# Mutating a nanobody against a Deinococcus DMP19 domain protein

The target is the DNA mimic protein DMP19 C-terminal domain-containing protein from Deinococcus.

Target sequence: MTDPTPEPSPIRDLSGPPLARLARQALRTWAAGEPQSGLLARLPDPERLAVMAWWMDGQVKNGSFVQWHVNGLSTHAPELAAYDAGKGPHADQVAELLRAVHAQLQAPAGPDVAALHALSRQYFDVSDLAVDELSAALAR

Starting nanobody, numbered sequentially along the chain: EVQLVESGGGLVQAGGSLGLSCSASGLTLSNLGVGWYRQAPGKQREFVARILTDGSTYYADTVKGRFTISRDNAKNTVYLQMNSLKPEDTAVYYCSSFDFFDGRYWGQGTLVTVSS

Modelled complex:
Amino acid sequence: MTDPTPEPSPIRDLSGPPLARLARQALRTWAAGEPQSGLLARLPDPERLAVMAWWMDGQVKNGSFVQWHVNGLSTHAPELAAYDAGKGPHADQVAELLRAVHAQLQAPAGPDVAALHALSRQYFDVSDLAVDELSAALAR
Amino acid sequence: EVQLVESGGGLVQAGGSLGLSCSASGLTLSNLGVGWYRQAPGKQREFVARILTDGSTYYADTVKGRFTISRDNAKNTVYLQMNSLKPEDTAVYYCSSFDFFDGRYWGQGTLVTVSS
Repeated sequence: MTDPTPEPSPIRDLSGPPLARLARQALRTWAAGEPQSGLLARLPDPERLAVMAWWMDGQVKNGSFVQWHVNGLSTHAPELAAYDAGKGPHADQVAELLRAVHAQLQAPAGPDVAALHALSRQYFDVSDLAVDELSAALAR
Repeated sequence: EVQLVESGGGLVQAGGSLGLSCSASGLTLSNLGVGWYRQAPGKQREFVARILTDGSTYYADTVKGRFTISRDNAKNTVYLQMNSLKPEDTAVYYCSSFDFFDGRYWGQGTLVTVSS
């Protein structure tokens, strides 16, 4: 069973929180056939971090941190934790969750799937407020 | 154009049951995670339940065991069955989903009032 993976597509609407808007603006430059790593390597940090945070939010809300990991995006966990830290009380909680996810991914026996689901459950409690806090930080 | 429409809200006595529906147009809900949230007057919006694309379900601690989220892919609809309702469940209930690249979508909400 394969969960959706981000791919280049036309971006039609810039509605939504500022974080999503910045991510979608950056994704307009994603060329057909360009691998994700190529896009992320060439984006300036504000756009790159917004894309990574937005993709993570969608992946987790579709298939938990397990989907995010299986799709190869979880290697960004430490950088996204640093991005969220200090942006607000809910973003701070997301940063802690991402550090815990990273620790699971580094375990010698591999990640505990039940632990990833439990962390996802906690993510659902705070994620929309955290996105608002990240978006507010962009306005400063 | 994407639209999510909640229905099924109303007034119910404590201990009663109520079923909510979230119907979508412009999105195929079987391909997406769908969440239910609620907001009581003067409070922040809080997570209630989520169903993932693989059918896994998640519930807030305050509703676990009483509420059930489910999906009918043929009707492009997600449901929230609420049993053993309490006055503290009184809130406007919202469903939410998203398009990976276009944004986060919310319905307009449906009011649930639980009287003692």

All structures and outcomes here come from computational prediction, and real binding may differ.

## Step 1: p.Phe101Val/p.Arg104Asn

In the binder's CDR3, Phe101 rests against target Leu27, while Arg104 lies on target Trp54, near Lys61, and forms a salt bridge with Asp57. Against the target, this variant is predicted to perform far worse than the working design, the best so far, which here is the starting nanobody. No reliable pose emerges. Asparagine lacks arginine's reach and charge, a plausible cost, though valine may also contribute.

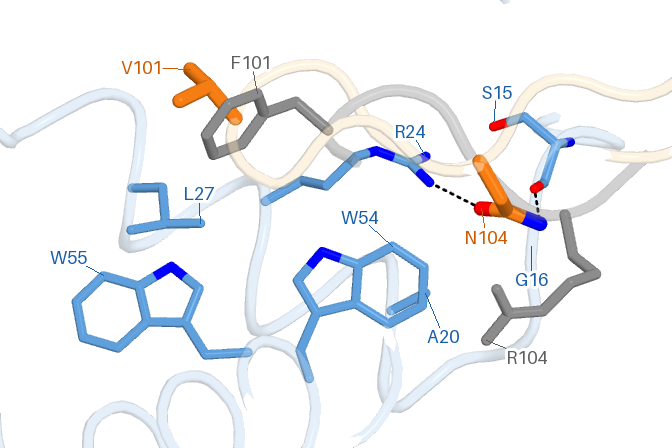
Binder p.Phe101Val/p.Arg104Asn near target Arg24, Leu27 and Trp54, with old side chains gray, new ones orange and target residues blue. The close-ups each come from a single predicted structure, whose polar contacts are dashed; the text counts only contacts that most of the models share.

## Step 2: p.Leu52Phe/p.Tyr59His

In CDR2, Leu52 covers target Asn62, Gly63 and Ser64, and the backbone of Tyr59 hydrogen-bonds to target Arg121. For this variant, predicted affinity falls far below that of the working design. Its placement is uncertain. A rigid ring at 52 may crowd that stretch of the target, but the histidine's effect cannot be separated out.

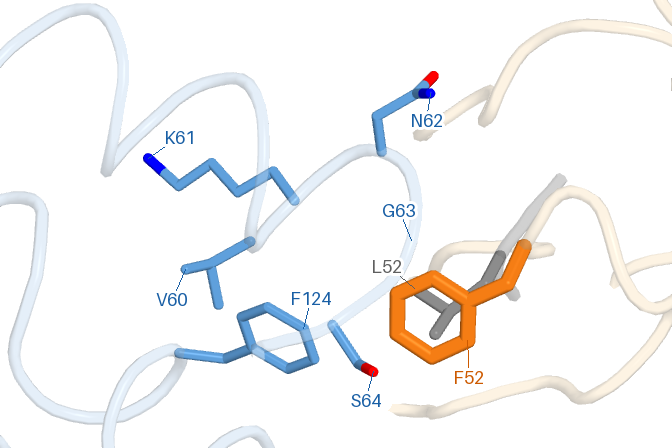
Binder p.Leu52Phe beside target Asn62, Gly63 and Ser64.

## Step 3: p.Asp54Met/p.Phe100Thr

Binder Asp54 in CDR2 has no steady contact. Phe100 in CDR3 packs against target Gly58 and Asn62, and its backbone bonds to target Trp54. With these mutations, the target is expected to find the binder a much looser partner. Met54 stays clear, Thr100 only grazes target Gln59, and the pose shifts, breaking hydrogen bonds from binder Arg50, Tyr58 and Tyr59. Threonine may be too small and polar for this patch.

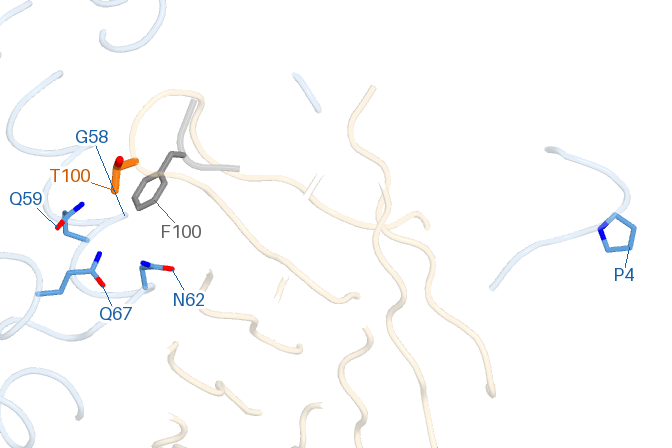
Binder p.Phe100Thr near target Gly58, Gln59 and Asn62.

## Step 4: p.Gly33Phe/p.Asp54Thr

Gly33 in CDR1 makes a backbone hydrogen bond to target Asn62, while binder Asp54 has no regular partner. Introduced together, these mutations give a severely compromised predicted affinity. No dependable complex forms. Glycine lets a backbone approach closely, so a ring at 33 is the likelier obstacle.

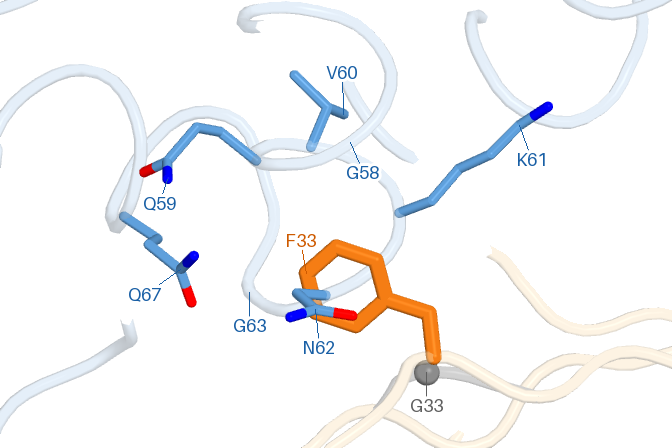
Binder p.Gly33Phe, laid onto the earlier pose, near target Lys61, Asn62 and Gly63.

## Step 5: p.Tyr58Phe

Tyr58 in CDR2 packs against target His117, Arg121 and Phe124, and hydrogen-bonds to His117. In this variant, modelled recognition of the target is better, and it becomes the working design. Phe58 keeps the packing and gives up the hydrogen bond. The ring seems to be what matters, and the hydroxyl may not repay the cost of shedding its water.

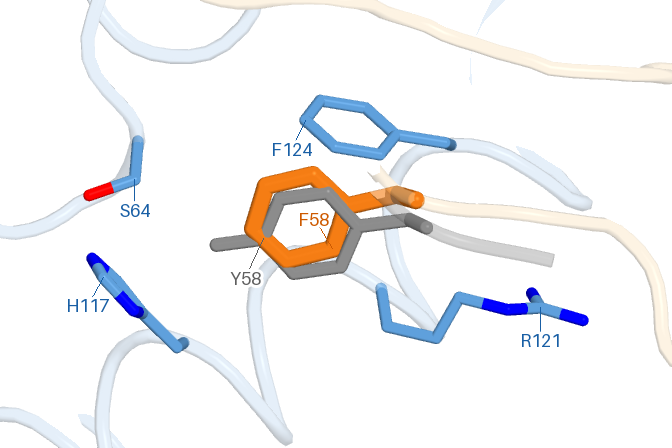
Binder p.Tyr58Phe against target His117, Arg121 and Phe124.

## Step 6: p.Arg50Lys

Arg50 in CDR2 hydrogen-bonds to the backbone of target Lys61 and packs against Lys61 and Phe124, despite sharing the lysine's charge. The variant is predicted to perform far worse than the working design. The model cannot place it with confidence. Since the charge is unchanged, arginine's length and flat, hydrogen-bonding guanidinium group probably matter.

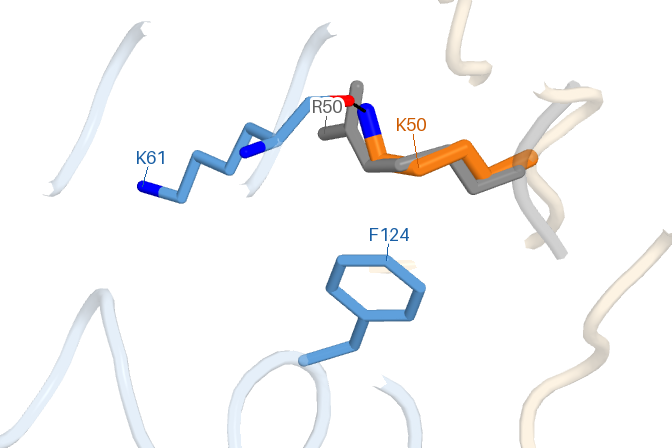
Binder p.Arg50Lys beside target Lys61 and Phe124.

## Step 7: p.Arg50Gln/p.Phe58Tyr

Binder Arg50 spans target Lys61 and Phe124, and binder Phe58 sits against target His117, Arg121 and Phe124. Computed affinity for this pair drops sharply relative to the working design. Gln50 keeps the backbone bond and the Phe124 contact but stops packing on Lys61, while Tyr58 packs without its earlier hydrogen bond. Both may cost something, and removing the like charge near Lys61 does not make up for it.

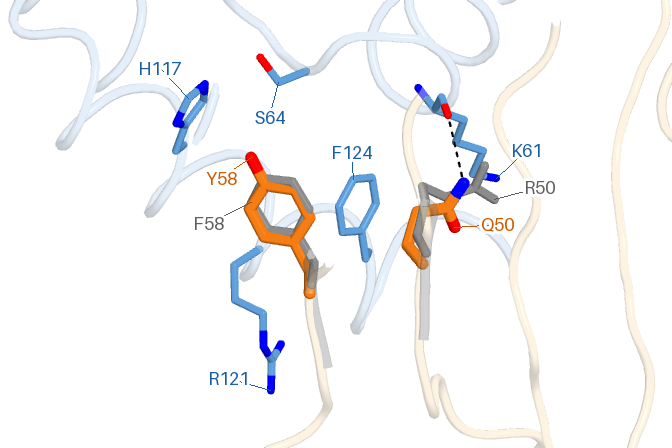
Binder p.Arg50Gln/p.Phe58Tyr with target Lys61, His117, Arg121 and Phe124.

## Step 8: p.Phe101Gly/p.Asp102Glu

In the working design's CDR3, Phe101 only brushes target Leu27, and Asp102 does the same to target Arg24. The target is expected to find this variant a tighter partner, so both mutations are carried forward. The pose shifts, and binder Thr53 loses its packing on target Asn62. Gly101 lightly touches target Arg24, and Glu102 bonds to that residue through its backbone, though it nears the like-charged Asp13. Glycine may let the loop settle more comfortably, but neither mutation can be credited alone.

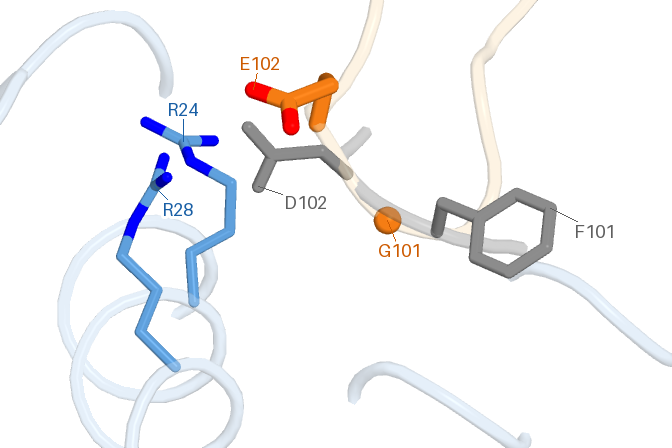
Binder p.Phe101Gly/p.Asp102Glu near target Arg24 and Arg28.

## Step 9: p.Gly33Arg/p.Gly103Val

Binder Gly33 holds its backbone bond to target Asn62, and Gly103 in CDR3 skims target Arg24 and Trp54. These mutations leave predicted affinity badly compromised. There is no trustworthy pose. As in step 4, a large side chain may not fit at 33, and valine could also restrict the CDR3 backbone.

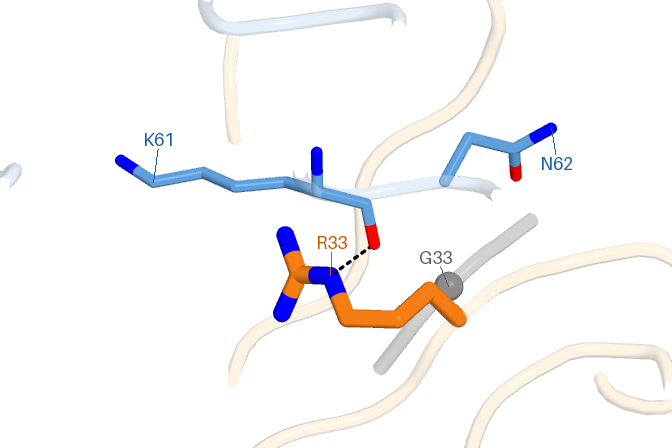
Binder p.Gly33Arg beside target Lys61 and Asn62.

## Step 10: p.Phe58Leu/p.Tyr59His

Binder Phe58 lies on target His117, Arg121 and Phe124, and the backbone of Tyr59 bonds to Arg121. Modelled recognition by this variant is far poorer. Leu58 scarcely reaches Arg121, and His59 has no steady contact. The pose shifts: CDR3 picks up new packing, but binder Leu52 and Thr53 lose contacts around target Asn62. Leucine may be a poor substitute for a flat ring, although both variants carrying His59 fare badly too.

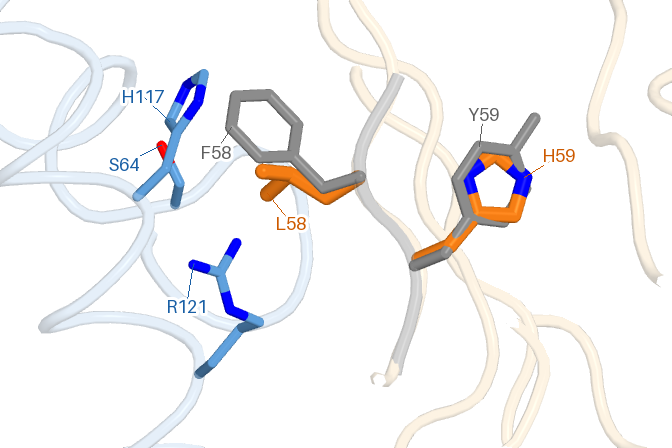
Binder p.Phe58Leu/p.Tyr59His near target Ser64, His117 and Arg121, with the old binder laid onto the new pose.

## Step 11: p.Thr53Gln/p.Phe58Arg

Thr53 in CDR2 pairs backbone to backbone with target Asn62, while Phe58 occupies the patch around target Arg121. This variant is predicted to perform much worse than the working design. It adopts a different pose, with Gln53 grazing target Val66 and Arg58 close to Arg121. Repulsion between the arginines could add to the lost packing.

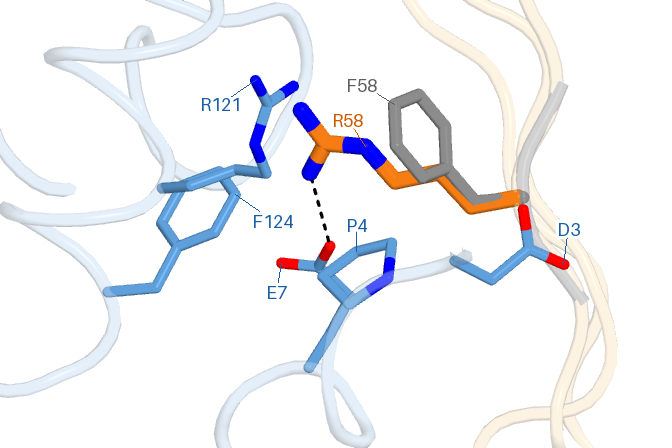
Binder p.Phe58Arg near target Glu7, Arg121 and Phe124, with the old binder laid onto the new pose.

## Step 12: p.Phe100Ile/p.Arg104Lys

Binder Phe100 now covers target Gly58, Gln59 and Asn62. Arg104 lies on target Trp54 and pairs with Asp57, near Lys61. Computed affinity increases for this variant, which becomes the working design.

Ile100 packs on Gly58 and Gln59 and bonds through its backbone to Trp54. Lys104 keeps arginine's contacts and adds a salt bridge to target Asp128. Binder Phe98 trades packing on target Lys61 and Asn62 for Trp54 and Asp57, Thr53 regains its packing on Asn62, and Glu102 loses its bond to target Arg24. The added salt bridge is an appealing explanation, but isoleucine's fit may matter as much.

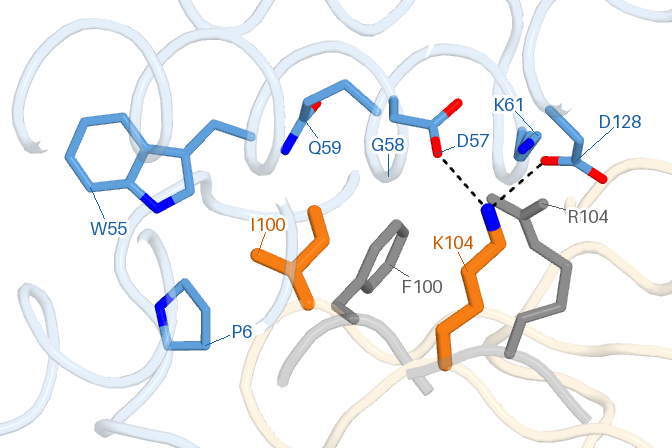
Binder p.Phe100Ile/p.Arg104Lys among target Asp57, Gly58, Gln59 and Asp128.

## Step 13: p.Arg50Glu/p.Phe58Leu

Binder Arg50 engages target Lys61 and Phe124, and Phe58 meets Phe124 along with His117 and Arg121. The target is expected to find this variant a far looser partner. No convincing pose results. Glutamate might seem to complement Lys61, but it lacks arginine's reach and cannot donate a backbone hydrogen bond. Leu58 may add to the loss.

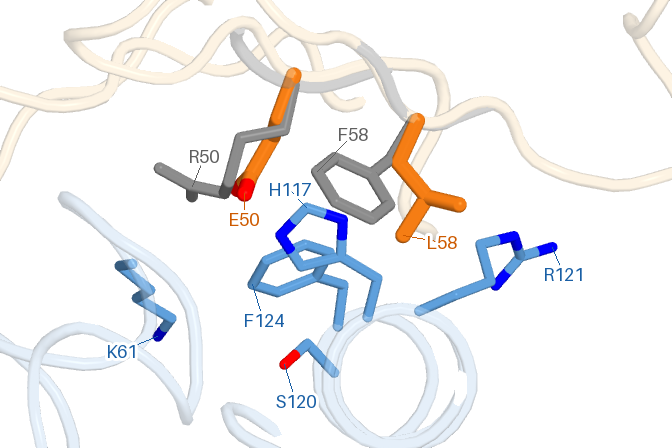
Binder p.Arg50Glu/p.Phe58Leu, laid onto the earlier pose, near target Lys61, Arg121 and Phe124.

## Step 14: p.Phe58Trp

Binder Phe58 rests on target His117, Arg121 and Phe124. Introduced alone, tryptophan gives a greatly reduced predicted affinity. The pose becomes unreliable. Being aromatic is apparently not enough, and the fused rings are probably too large for this site.

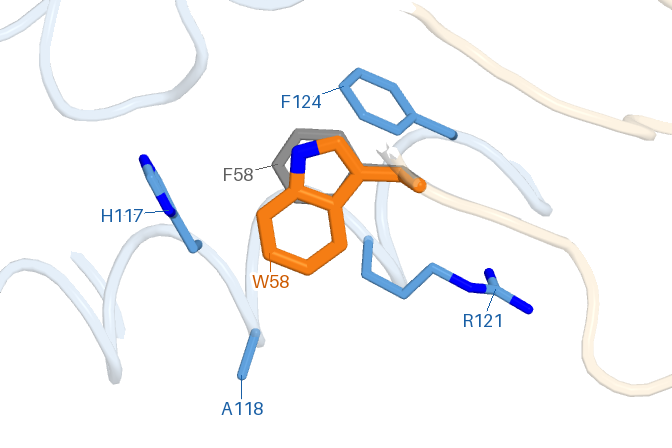
Binder p.Phe58Trp, laid onto the earlier pose, beside target His117, Arg121 and Phe124.

## Step 15: p.Phe58Tyr/p.Gly101Val

Binder Phe58 has the same packing partners, and Gly101 now just touches target Pro10. In this variant, modelled recognition is poorer. Tyr58 keeps the packing and restores the hydrogen bond to target His117, and binder Glu102 again bonds to target Arg24, while Val101 has no steady contact. As in step 5, more hydrogen bonding does not mean a better prediction, though valine may share responsibility.

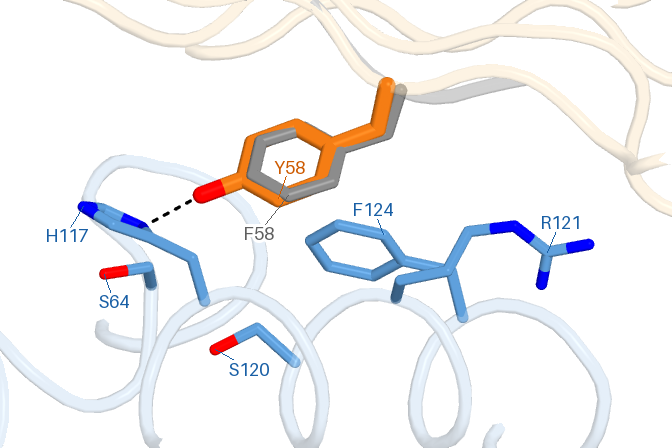
Binder p.Phe58Tyr with target His117, Arg121 and Phe124.

## Step 16: p.Glu102Asp

Glu102 in CDR3 makes only glancing contact with target Pro10 and Arg12. The variant is predicted to perform on par with the working design, which is retained. Asp102 packs against Arg12, forms a salt bridge with it and bonds to its backbone, and binder Gly101 gains a backbone bond to target Ser9. These contacts bring no clear benefit, perhaps because this target loop is flexible and exposed.

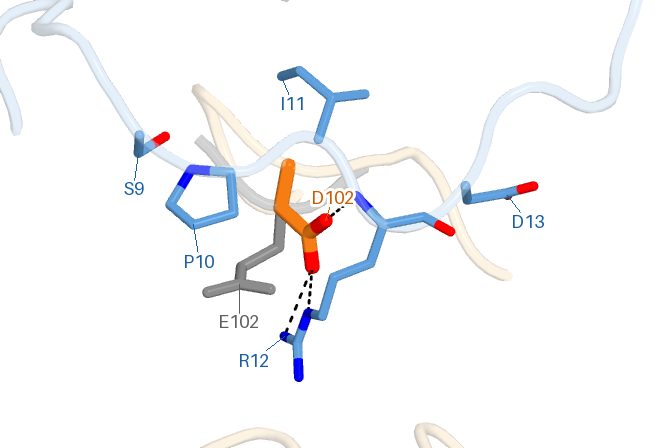
Binder p.Glu102Asp near target Ser9, Pro10 and Arg12.

## Step 17: p.Phe98Tyr

Phe98 in CDR3 packs against target Trp54, Asp57 and Gly58, with a backbone bond to Asn62. For this variant, computed affinity decreases steeply. Tyr98 hydrogen-bonds to Asp57 and packs on Asp57, Gly58 and Lys61, while binder Lys104 loses its salt bridge to Asp57. The hydroxyl appears to compete with the lysine for that carboxylate.

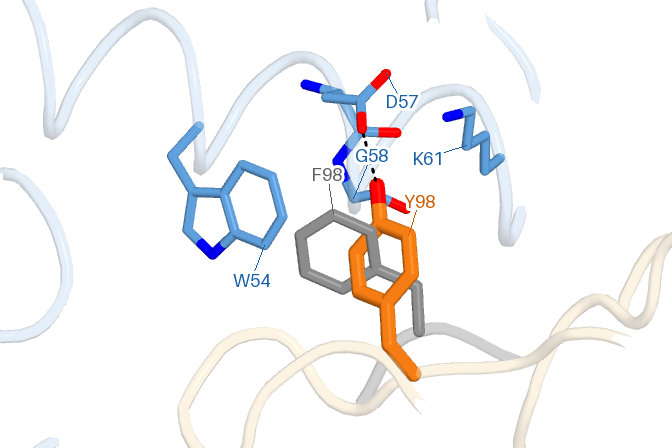
Binder p.Phe98Tyr among target Trp54, Asp57, Gly58 and Lys61.

## Step 18: p.Phe58Leu/p.Tyr105Asp

Binder Phe58 packs on target His117, Arg121 and Phe124, and Tyr105 in CDR3 leans on target Arg12. With these mutations, the target is expected to find a much weaker partner. The binder takes a different pose in which neither new residue has a steady contact. Losing either ring could be responsible, and aspartate gains no salt bridge in return.

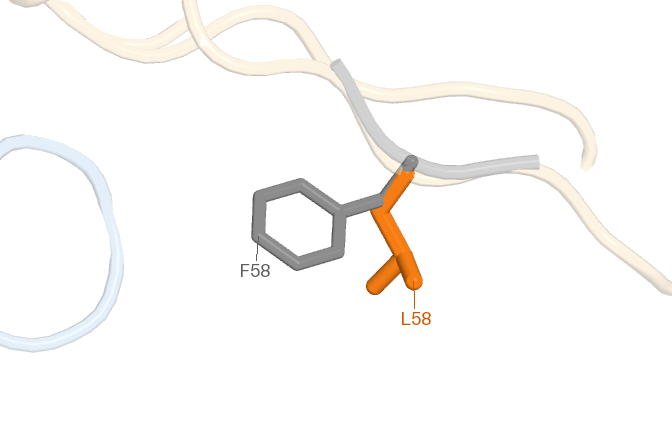
Binder p.Phe58Leu, with the old binder laid onto the new pose and no target residue close enough to draw.

## What the predictions favor

The best design is the one from step 12, carrying p.Tyr58Phe/p.Phe100Ile/p.Phe101Gly/p.Asp102Glu/p.Arg104Lys. It is predicted to bind far better than the starting nanobody, with a confidently modelled interface.

Final sequence: EVQLVESGGGLVQAGGSLGLSCSASGLTLSNLGVGWYRQAPGKQREFVARILTDGSTFYADTVKGRFTISRDNAKNTVYLQMNSLKPEDTAVYYCSSFDIGEGKYWGQGTLVTVSS

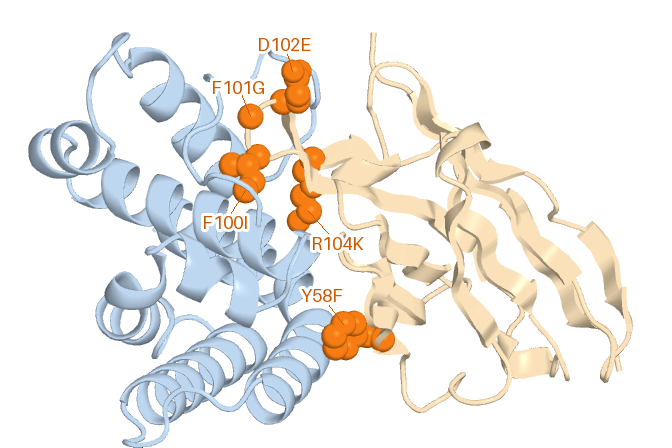
The final complex, with the target pale blue, the binder pale orange and the side chains that differ from the start as orange spheres.

Around target Lys61 to Ser64, the predictions favor close backbone contact from binder Gly33 and Thr53, with Leu52 packed alongside. Position 50 favors arginine, which reaches both target Lys61 and Phe124. Even lysine is a poor replacement.

At target His117, Arg121 and Phe124, the preferred side chain is phenylalanine at binder position 58. The backbone of binder Tyr59 and the carboxylate of binder Asp61 hold Arg121, while framework Phe47 packs on Phe124.

Along target Trp54 to Gln59, the model favors hydrophobic side chains at binder positions 98 and 100, here phenylalanine and isoleucine. Lysine at 104 supplies a positive charge that reaches target Asp57 and Asp128. Glycine at 101 is compatible with this arrangement, and either acidic residue serves at 102.

The predictions argue against a hydroxyl on the ring at 58 or 98, tryptophan at 58 and any tested replacement of Arg50. On the weaker evidence of paired mutations, they also discourage bulk at 33 or 52, non-aromatic residues at 58, histidine at 59, threonine at 100 and loss of the charge at 104.